Client: The target is 26S proteasome non-ATPase regulatory subunit 8 like protein A from Mesangiospermae, possibly one domain of it: MDPKLTEVSQLFQRFKTAFLRSDFDTCTTFLSQLKVSLTQFRSLPPLFEDTPNAIRELNLARDIYEHAVVLSVKTEDQDAFERDFFQLKPYYTDAG

The starting antibody Fv, numbered sequentially along each chain, is: VH: QVQLQESGAGLVKPSETLSLTCGVAGGSISGYFSSWIRQPPGKGLEWIGEIKNRDNTNYNPSLKSRVTISVDTSKSQFSLKLSSVTAADTAVYYCARESDDPLRGLIFAYWGQGTLVTVSS VL: DIQMTQSPSILSASVGDRVTITCRASQSIFIDLAWYQQKPGKAPTLVIYDASTLQSGVPSRFSGTESGTEFTLTISSLQPDDFATYYCQQYGGNLLTFGQGTKLEIK

In silico complex, binder last:
């Protein structure tokens, strides 16, 4: 498995564990790191480059942003909701 | 350097409430999960529960109906109450706090020395 | 919820031996597993976290590996100070659980 993809997947598992525990402060910390790590994937919106792991990268990123949107609802953070929903939208409209 | 110290009565009568306090020195309690873990004599470790703040506590389901964990950040203390005790609750009770680094997951980097609580009539 | 099955319960060994202790999780916990060492009358101390990462100050003869839901702690050349009880602990779920322990005794 690609090392970069493995690293992001590992960090996301930690986010999901914290989310299960309703530890939203820790979730926010992991999400910040996840967003930085996602910038290394060129297959993601807006670039949509054809990379060897594009499908896995796109699926992982969509799942991360879906959780980010739910987190913003849980924390009642309207600015985060708007930002994260904007980032999520291309995965439903433009991923193809 | 973070240091934890358990305190409370070492002898509790059956059906009464076990009550312990953990004092935290050399570091913060705020923003971290703090846990209680117990060990019956000659037996293994059992996680009792944890608290980060009054709105975020998690308890071992086998003990949940009898356990209350609370935190007082102004005193840098957290506490355990275990109601309706029996001889099966006799154990060494440890307090522990998670690592300073939230990215490392919930590991117990800091432990108290432990205190024996005996449940006896 | 997530059960940790630790084996063996007791392990007899001599100074210089290579020893291996195993924990198996009842479901996927990713790499979210820690190993603790406990000496009689003392609190446990952290040895390994994230399945294979050595805690600061722990001798390099200790190592951890994972394969699926099976996790191992290895001591490559047993020293007198290593005779203790070892526990695994998972933190991959919403609850925390320990293995039942492995007592490492002098042969």

Consultant: Every structure and binding change here is a computer prediction, not a measurement.

Client: What does light G92L do?

Consultant: Light Gly92, in CDR-L3, only grazes target Thr17. The mutant ranks level with the start, which remains the current lead. Leucine packs against target Gln13 and forms a backbone hydrogen bond with Thr17, but hydrogen bonds lost elsewhere may offset this.

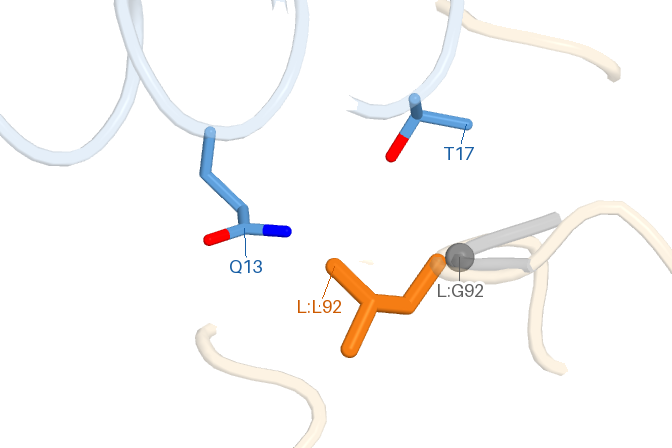
Light G92L beside target Gln13 and Thr17, with the old side chain gray, the new one orange and target residues blue. Throughout, dashed lines are the polar contacts of just the one model drawn; the text follows the consensus of the predictions, so the two can differ.

Client: And light Y91R, next door?

Consultant: Light Tyr91 brushes target Arg14 and Thr17. Computed binding holds steady. The new arginine lies against target Arg21, where repulsion may cancel the salt bridge that heavy Glu98 gains to the same residue.

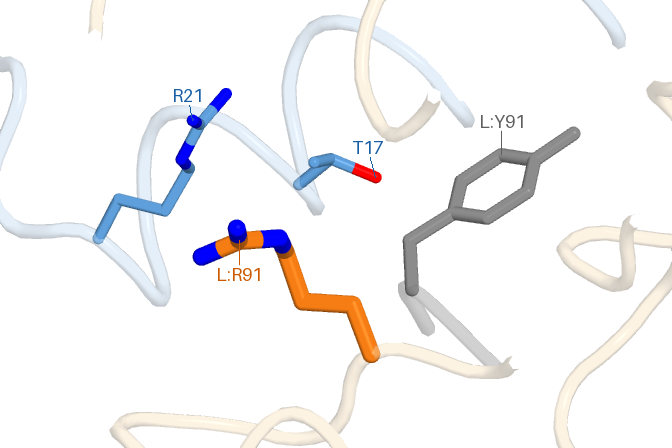
Light Y91R near target Thr17 and Arg21, with the old binder overlaid on the new pose.

Client: What about light D50W?

Consultant: Light Asp50, in CDR-L2, forms a salt bridge with target Arg14. The mutant scores about the same. Tryptophan rests against that arginine, so aromatic packing may substitute for the charge pair.

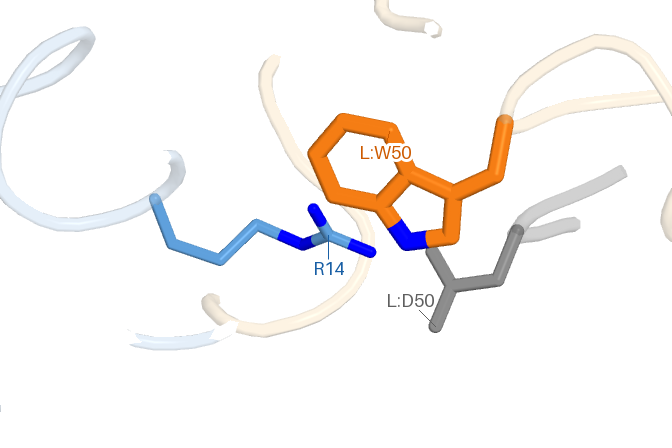
Light D50W with target Arg14.

Client: How does light F30G + N94L fare?

Consultant: Light Phe30, in CDR-L1, contacts target Gln10 and Gln13. Light Asn94, in CDR-L3, touches target Leu20 and has a backbone hydrogen bond to Arg21. Computed binding goes up, making this the current lead. Glycine has no lasting contact, while leucine keeps the old ones and adds packing on target Arg21. That nonpolar contact may help, but neither edit is tested alone.

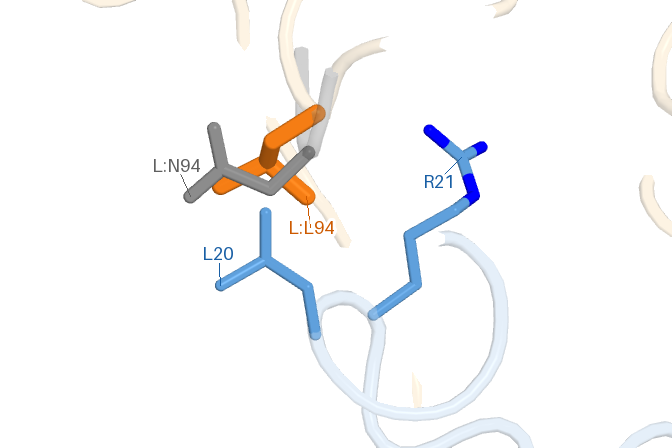
Light N94L with target Leu20 and Arg21.

Client: What happens with heavy R104E?

Consultant: Heavy Arg104, in CDR-H3, hardly reaches target Arg14. The ranking is essentially unchanged. Glutamate is equally peripheral, probably too distant for the reversed charge to matter.

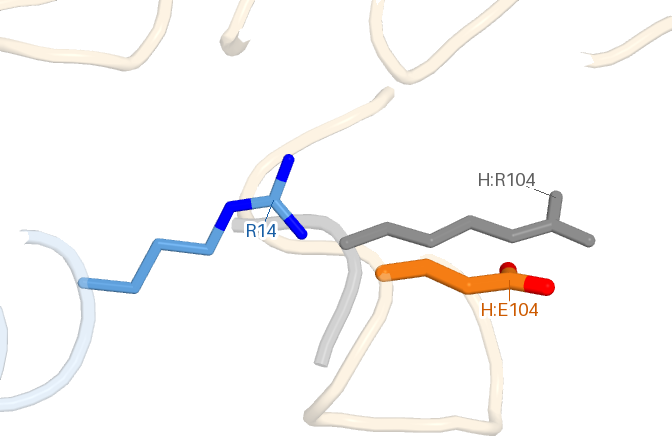
Heavy R104E with target Arg14.

Client: And heavy E50G?

Consultant: Heavy Glu50, in CDR-H2, makes a salt bridge to target Arg21. This scores level with the current lead. The bridge disappears, along with contacts to target Ser22 and Asp23, but new backbone hydrogen bonds from light Tyr91 and Gly93 to target Arg21 may compensate.

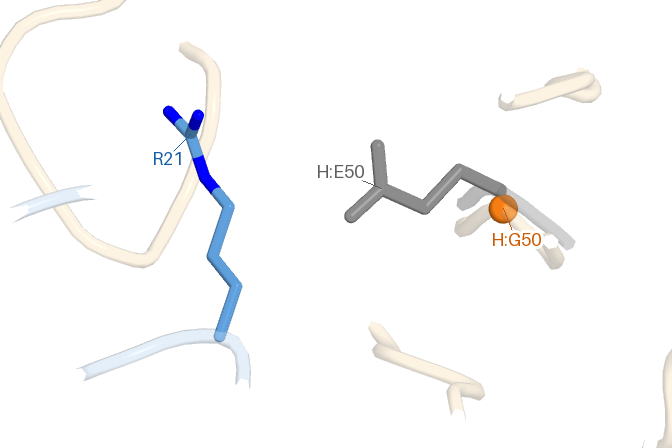
Heavy E50G with target Arg21.

Client: What does light I31N change?

Consultant: Light Ile31, in CDR-L1, sits against target Gln10. Computed binding stays about where it is. Asparagine only skims target Gln10 and Arg14, suggesting that the original packing contributes little.

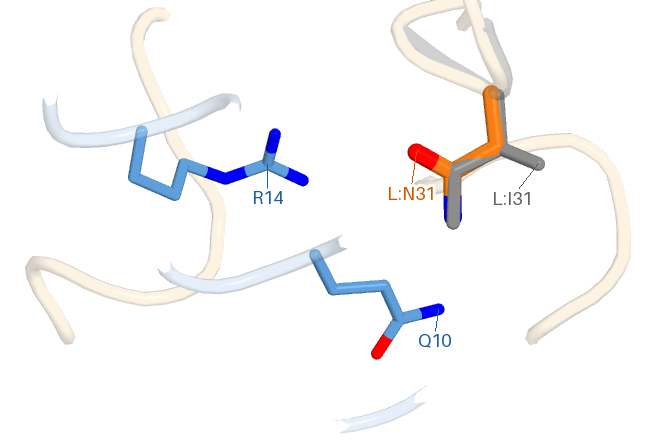
Light I31N near target Gln10 and Arg14, with the old binder overlaid on the new pose.

Client: How about heavy R104E + light Q55A?

Consultant: Heavy Arg104 grazes target Arg14, and light Gln55, in CDR-L2, has no consistent contact. The pair ranks alongside the current lead. Neither replacement adds an interaction, probably because both lie outside the core interface.

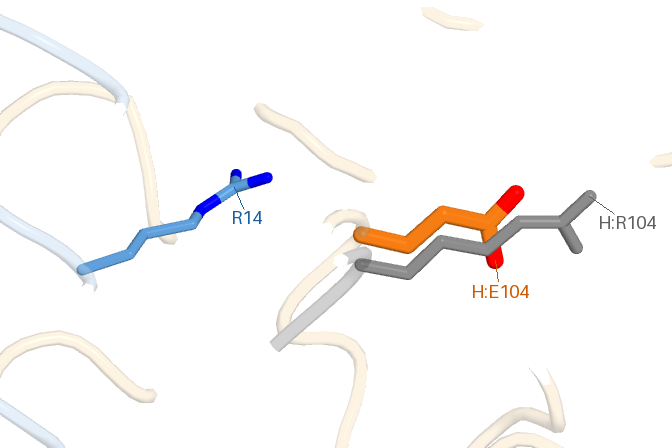
Heavy R104E, from the double mutant, with target Arg14.

Client: And heavy F33R + E50Y?

Consultant: Heavy Phe33, in CDR-H1, leans on target Asp23, while heavy Glu50 pairs with target Arg21. The mutant ranks far worse. No reliable pose emerges, so contacts cannot explain why. Adding positive charge while removing an acid near that arginine may be responsible.

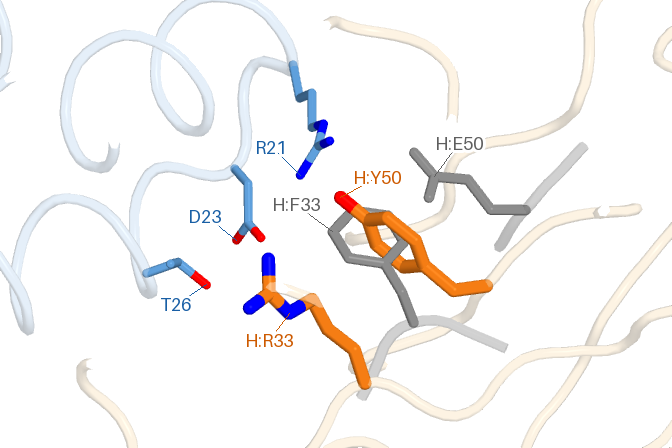
Heavy F33R + E50Y with target Arg21, Asp23 and Thr26.

Client: What about heavy K52E?

Consultant: Heavy Lys52, in CDR-H2, packs and forms a salt bridge with target Asp23, and hydrogen-bonds to Thr26. Computed binding goes down. The pose shifts, and glutamate pairs with target Arg21 instead. An acid probably makes a poor neighbor for target Asp23.

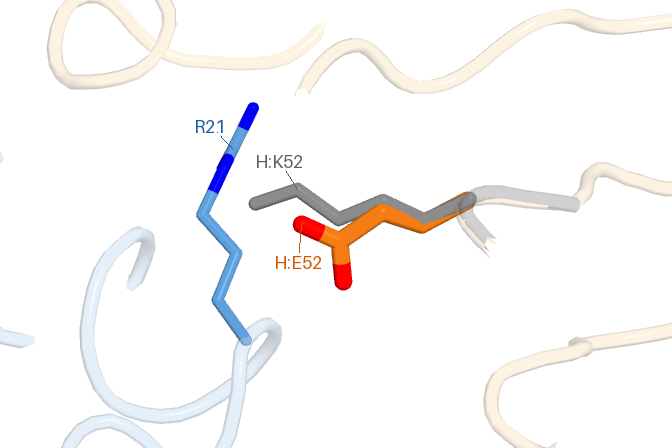
Heavy K52E near target Arg21, with the old binder overlaid on the new pose.

Client: How does heavy E50Q + light G93T do?

Consultant: Heavy Glu50 bridges to target Arg21, and light Gly93, in CDR-L3, brushes target Thr17 and Arg21. The mutant scores much like the current lead. Glutamine scarcely meets the arginine, but threonine gains a backbone hydrogen bond to it, perhaps balancing the loss.

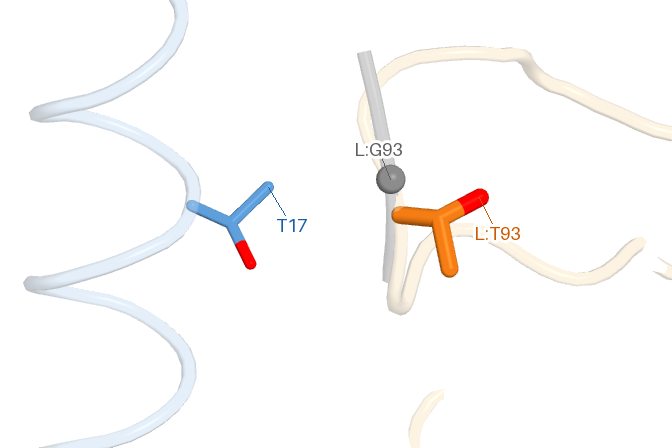
Light G93T with target Thr17.

Client: And heavy K52T + L103M?

Consultant: Heavy Lys52 holds target Asp23 and Thr26. Heavy Leu103, in CDR-H3, packs against target Phe30 and makes a backbone hydrogen bond to Arg14. This scores far below the current lead, with no trustworthy pose to interpret. Losing the lysine is a plausible cause, though methionine may contribute.

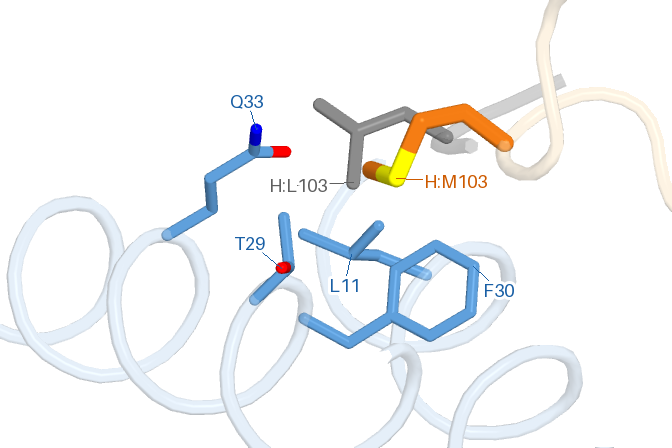
Heavy L103M with target Leu11, Thr29, Phe30 and Gln33.

Client: What does heavy L106D do?

Consultant: Heavy Leu106, in CDR-H3, rests on target Arg21. Computed binding is about the same. Aspartate keeps that packing and adds a salt bridge, while light Gly92 loses its backbone hydrogen bond to target Thr17. The cost of stripping water from an acid may absorb the gain.

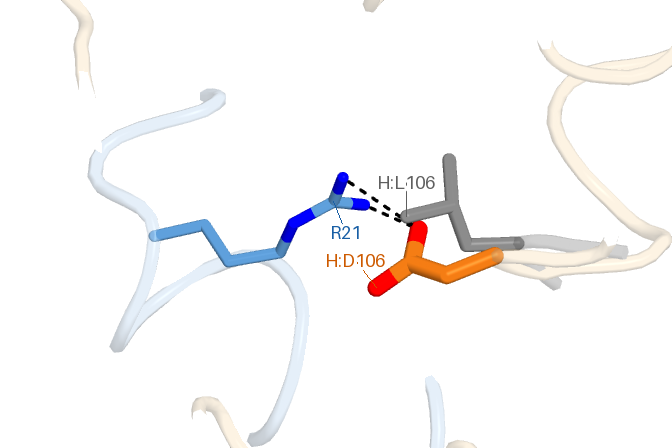
Heavy L106D with target Arg21.

Client: And light L94E?

Consultant: Light Leu94 contacts target Leu20 and Arg21, with a backbone hydrogen bond to the latter. The mutant ranks no differently. Glutamate retains that bond and the target Leu20 contact, which may suffice, but neither packs nor forms a salt bridge with the arginine.

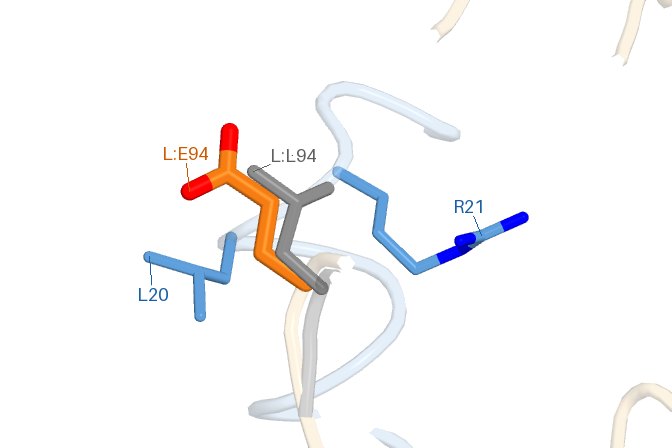
Light L94E with target Leu20 and Arg21.

Client: How about heavy K52Y?

Consultant: Heavy Lys52 again starts out engaging target Asp23 and Thr26. The mutant ranks worse. Tyrosine lies against target Arg21 in a different pose. As with glutamate, the likely problem is losing the positive partner for target Asp23.

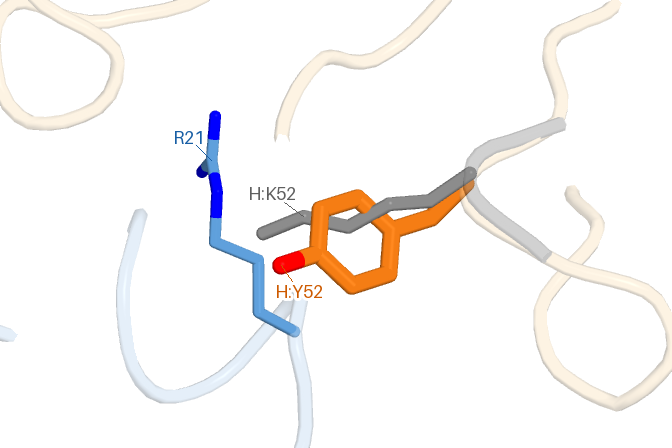
Heavy K52Y near target Arg21, with the old binder overlaid on the new pose.

Client: What happens with heavy L106P?

Consultant: Heavy Leu106 touches target Arg21. This mutant scores above the current lead and replaces it. Proline keeps the contact, and heavy Glu98 gains a salt bridge to that arginine, although heavy Lys52 loses its packing and light Gly92 its hydrogen bond. Proline's rigid ring may shape CDR-H3 to position the glutamate.

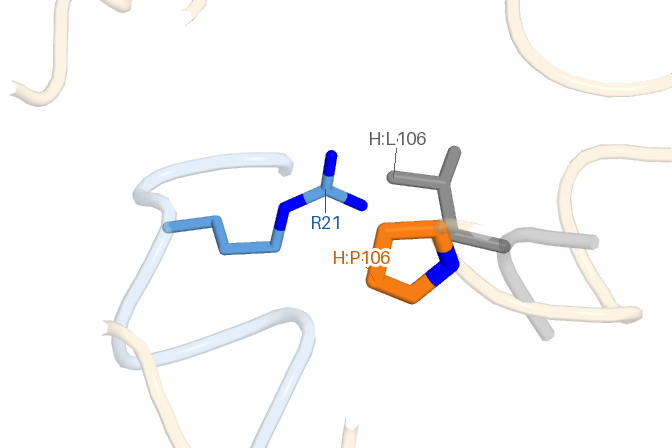
Heavy L106P with target Arg21.

Client: And heavy P106D + light L94I?

Consultant: Both old residues press against target Arg21. Computed binding goes down. Aspartate forms a salt bridge with it, and isoleucine contacts both it and target Leu20, but the heavy Glu98 bridge is lost. That fits a shaping role for proline, though the two effects cannot be separated.

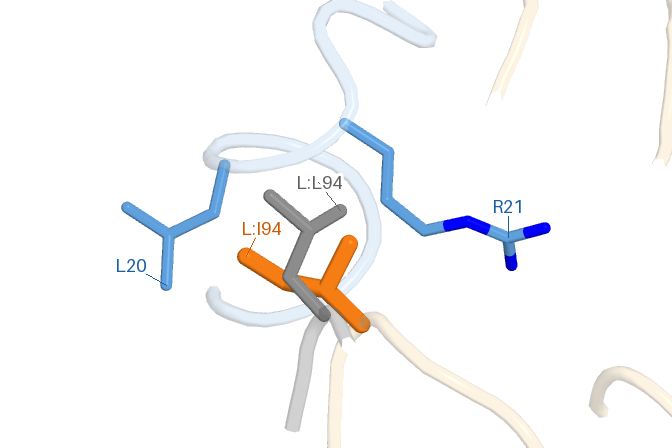
Light L94I with target Leu20 and Arg21.

Client: What about heavy L103I?

Consultant: Heavy Leu103 now touches target Thr29 and Phe30, with a backbone hydrogen bond to Arg14. The mutant ranks better and becomes the current lead. Isoleucine gives up that bond and packs against target Arg14 and Phe30. Heavy Lys52 regains packing on target Asp23, and heavy Pro106 reaches target Thr17. Branching nearer the backbone may fit this helical surface more snugly.

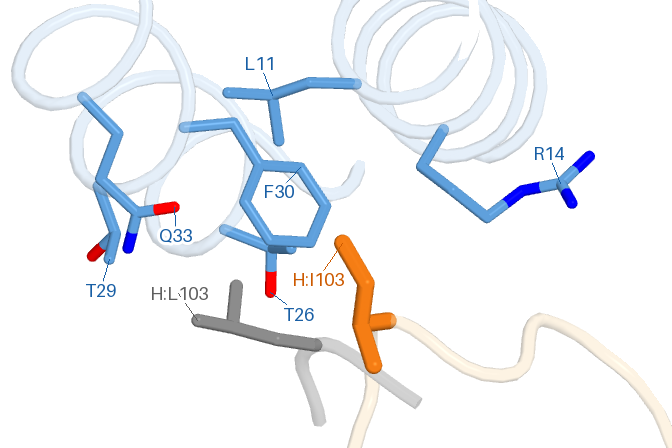
Heavy L103I with target Leu11, Arg14, Thr26, Thr29, Phe30 and Gln33.

Client: Which design is best overall?

Consultant: The one carrying light F30G + N94L and heavy L103I + L106P. It ranks far better than the start, with moderate confidence in its predicted interface. Its sequence is: VH: QVQLQESGAGLVKPSETLSLTCGVAGGSISGYFSSWIRQPPGKGLEWIGEIKNRDNTNYNPSLKSRVTISVDTSKSQFSLKLSSVTAADTAVYYCARESDDPIRGPIFAYWGQGTLVTVSS VL: DIQMTQSPSILSASVGDRVTITCRASQSIGIDLAWYQQKPGKAPTLVIYDASTLQSGVPSRFSGTESGTEFTLTISSLQPDDFATYYCQQYGGLLLTFGQGTKLEIK

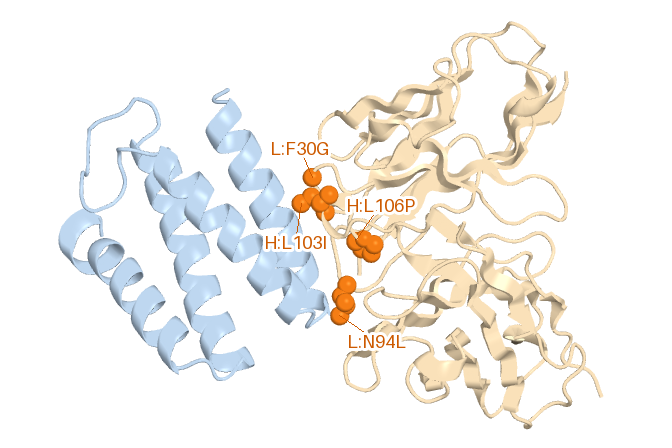
The final complex, with the target pale blue, the binder pale orange and side chains that differ from the start as orange spheres.

Client: So what does this target want from a binder?

Consultant: The predictions favor a positive side chain facing target Asp23, supplied by heavy Lys52, with heavy Phe33 packed alongside. They also favor compact nonpolar residues in CDR-H3: heavy Ile103 against target Arg14 and Phe30, and heavy Pro106 against target Thr17 and Arg21. Light Leu94 adds packing on that arginine, though glutamate scores similarly.

Acids flank both target arginines: light Asp32 and Asp50 at target Arg14, and heavy Glu50 and Glu98 at target Arg21. The acid at position 50 of either chain appears replaceable when other contacts step in, and an extra salt bridge does not guarantee higher computed binding. Edits at the rim, such as light 31 and heavy 104, change little.

The predictions argue against pairing arginine at heavy 33 with tyrosine at heavy 50, against exchanging heavy Pro106 and light Leu94 for aspartate and isoleucine, and most consistently against replacing heavy Lys52, since every mutant lacking it ranks worse.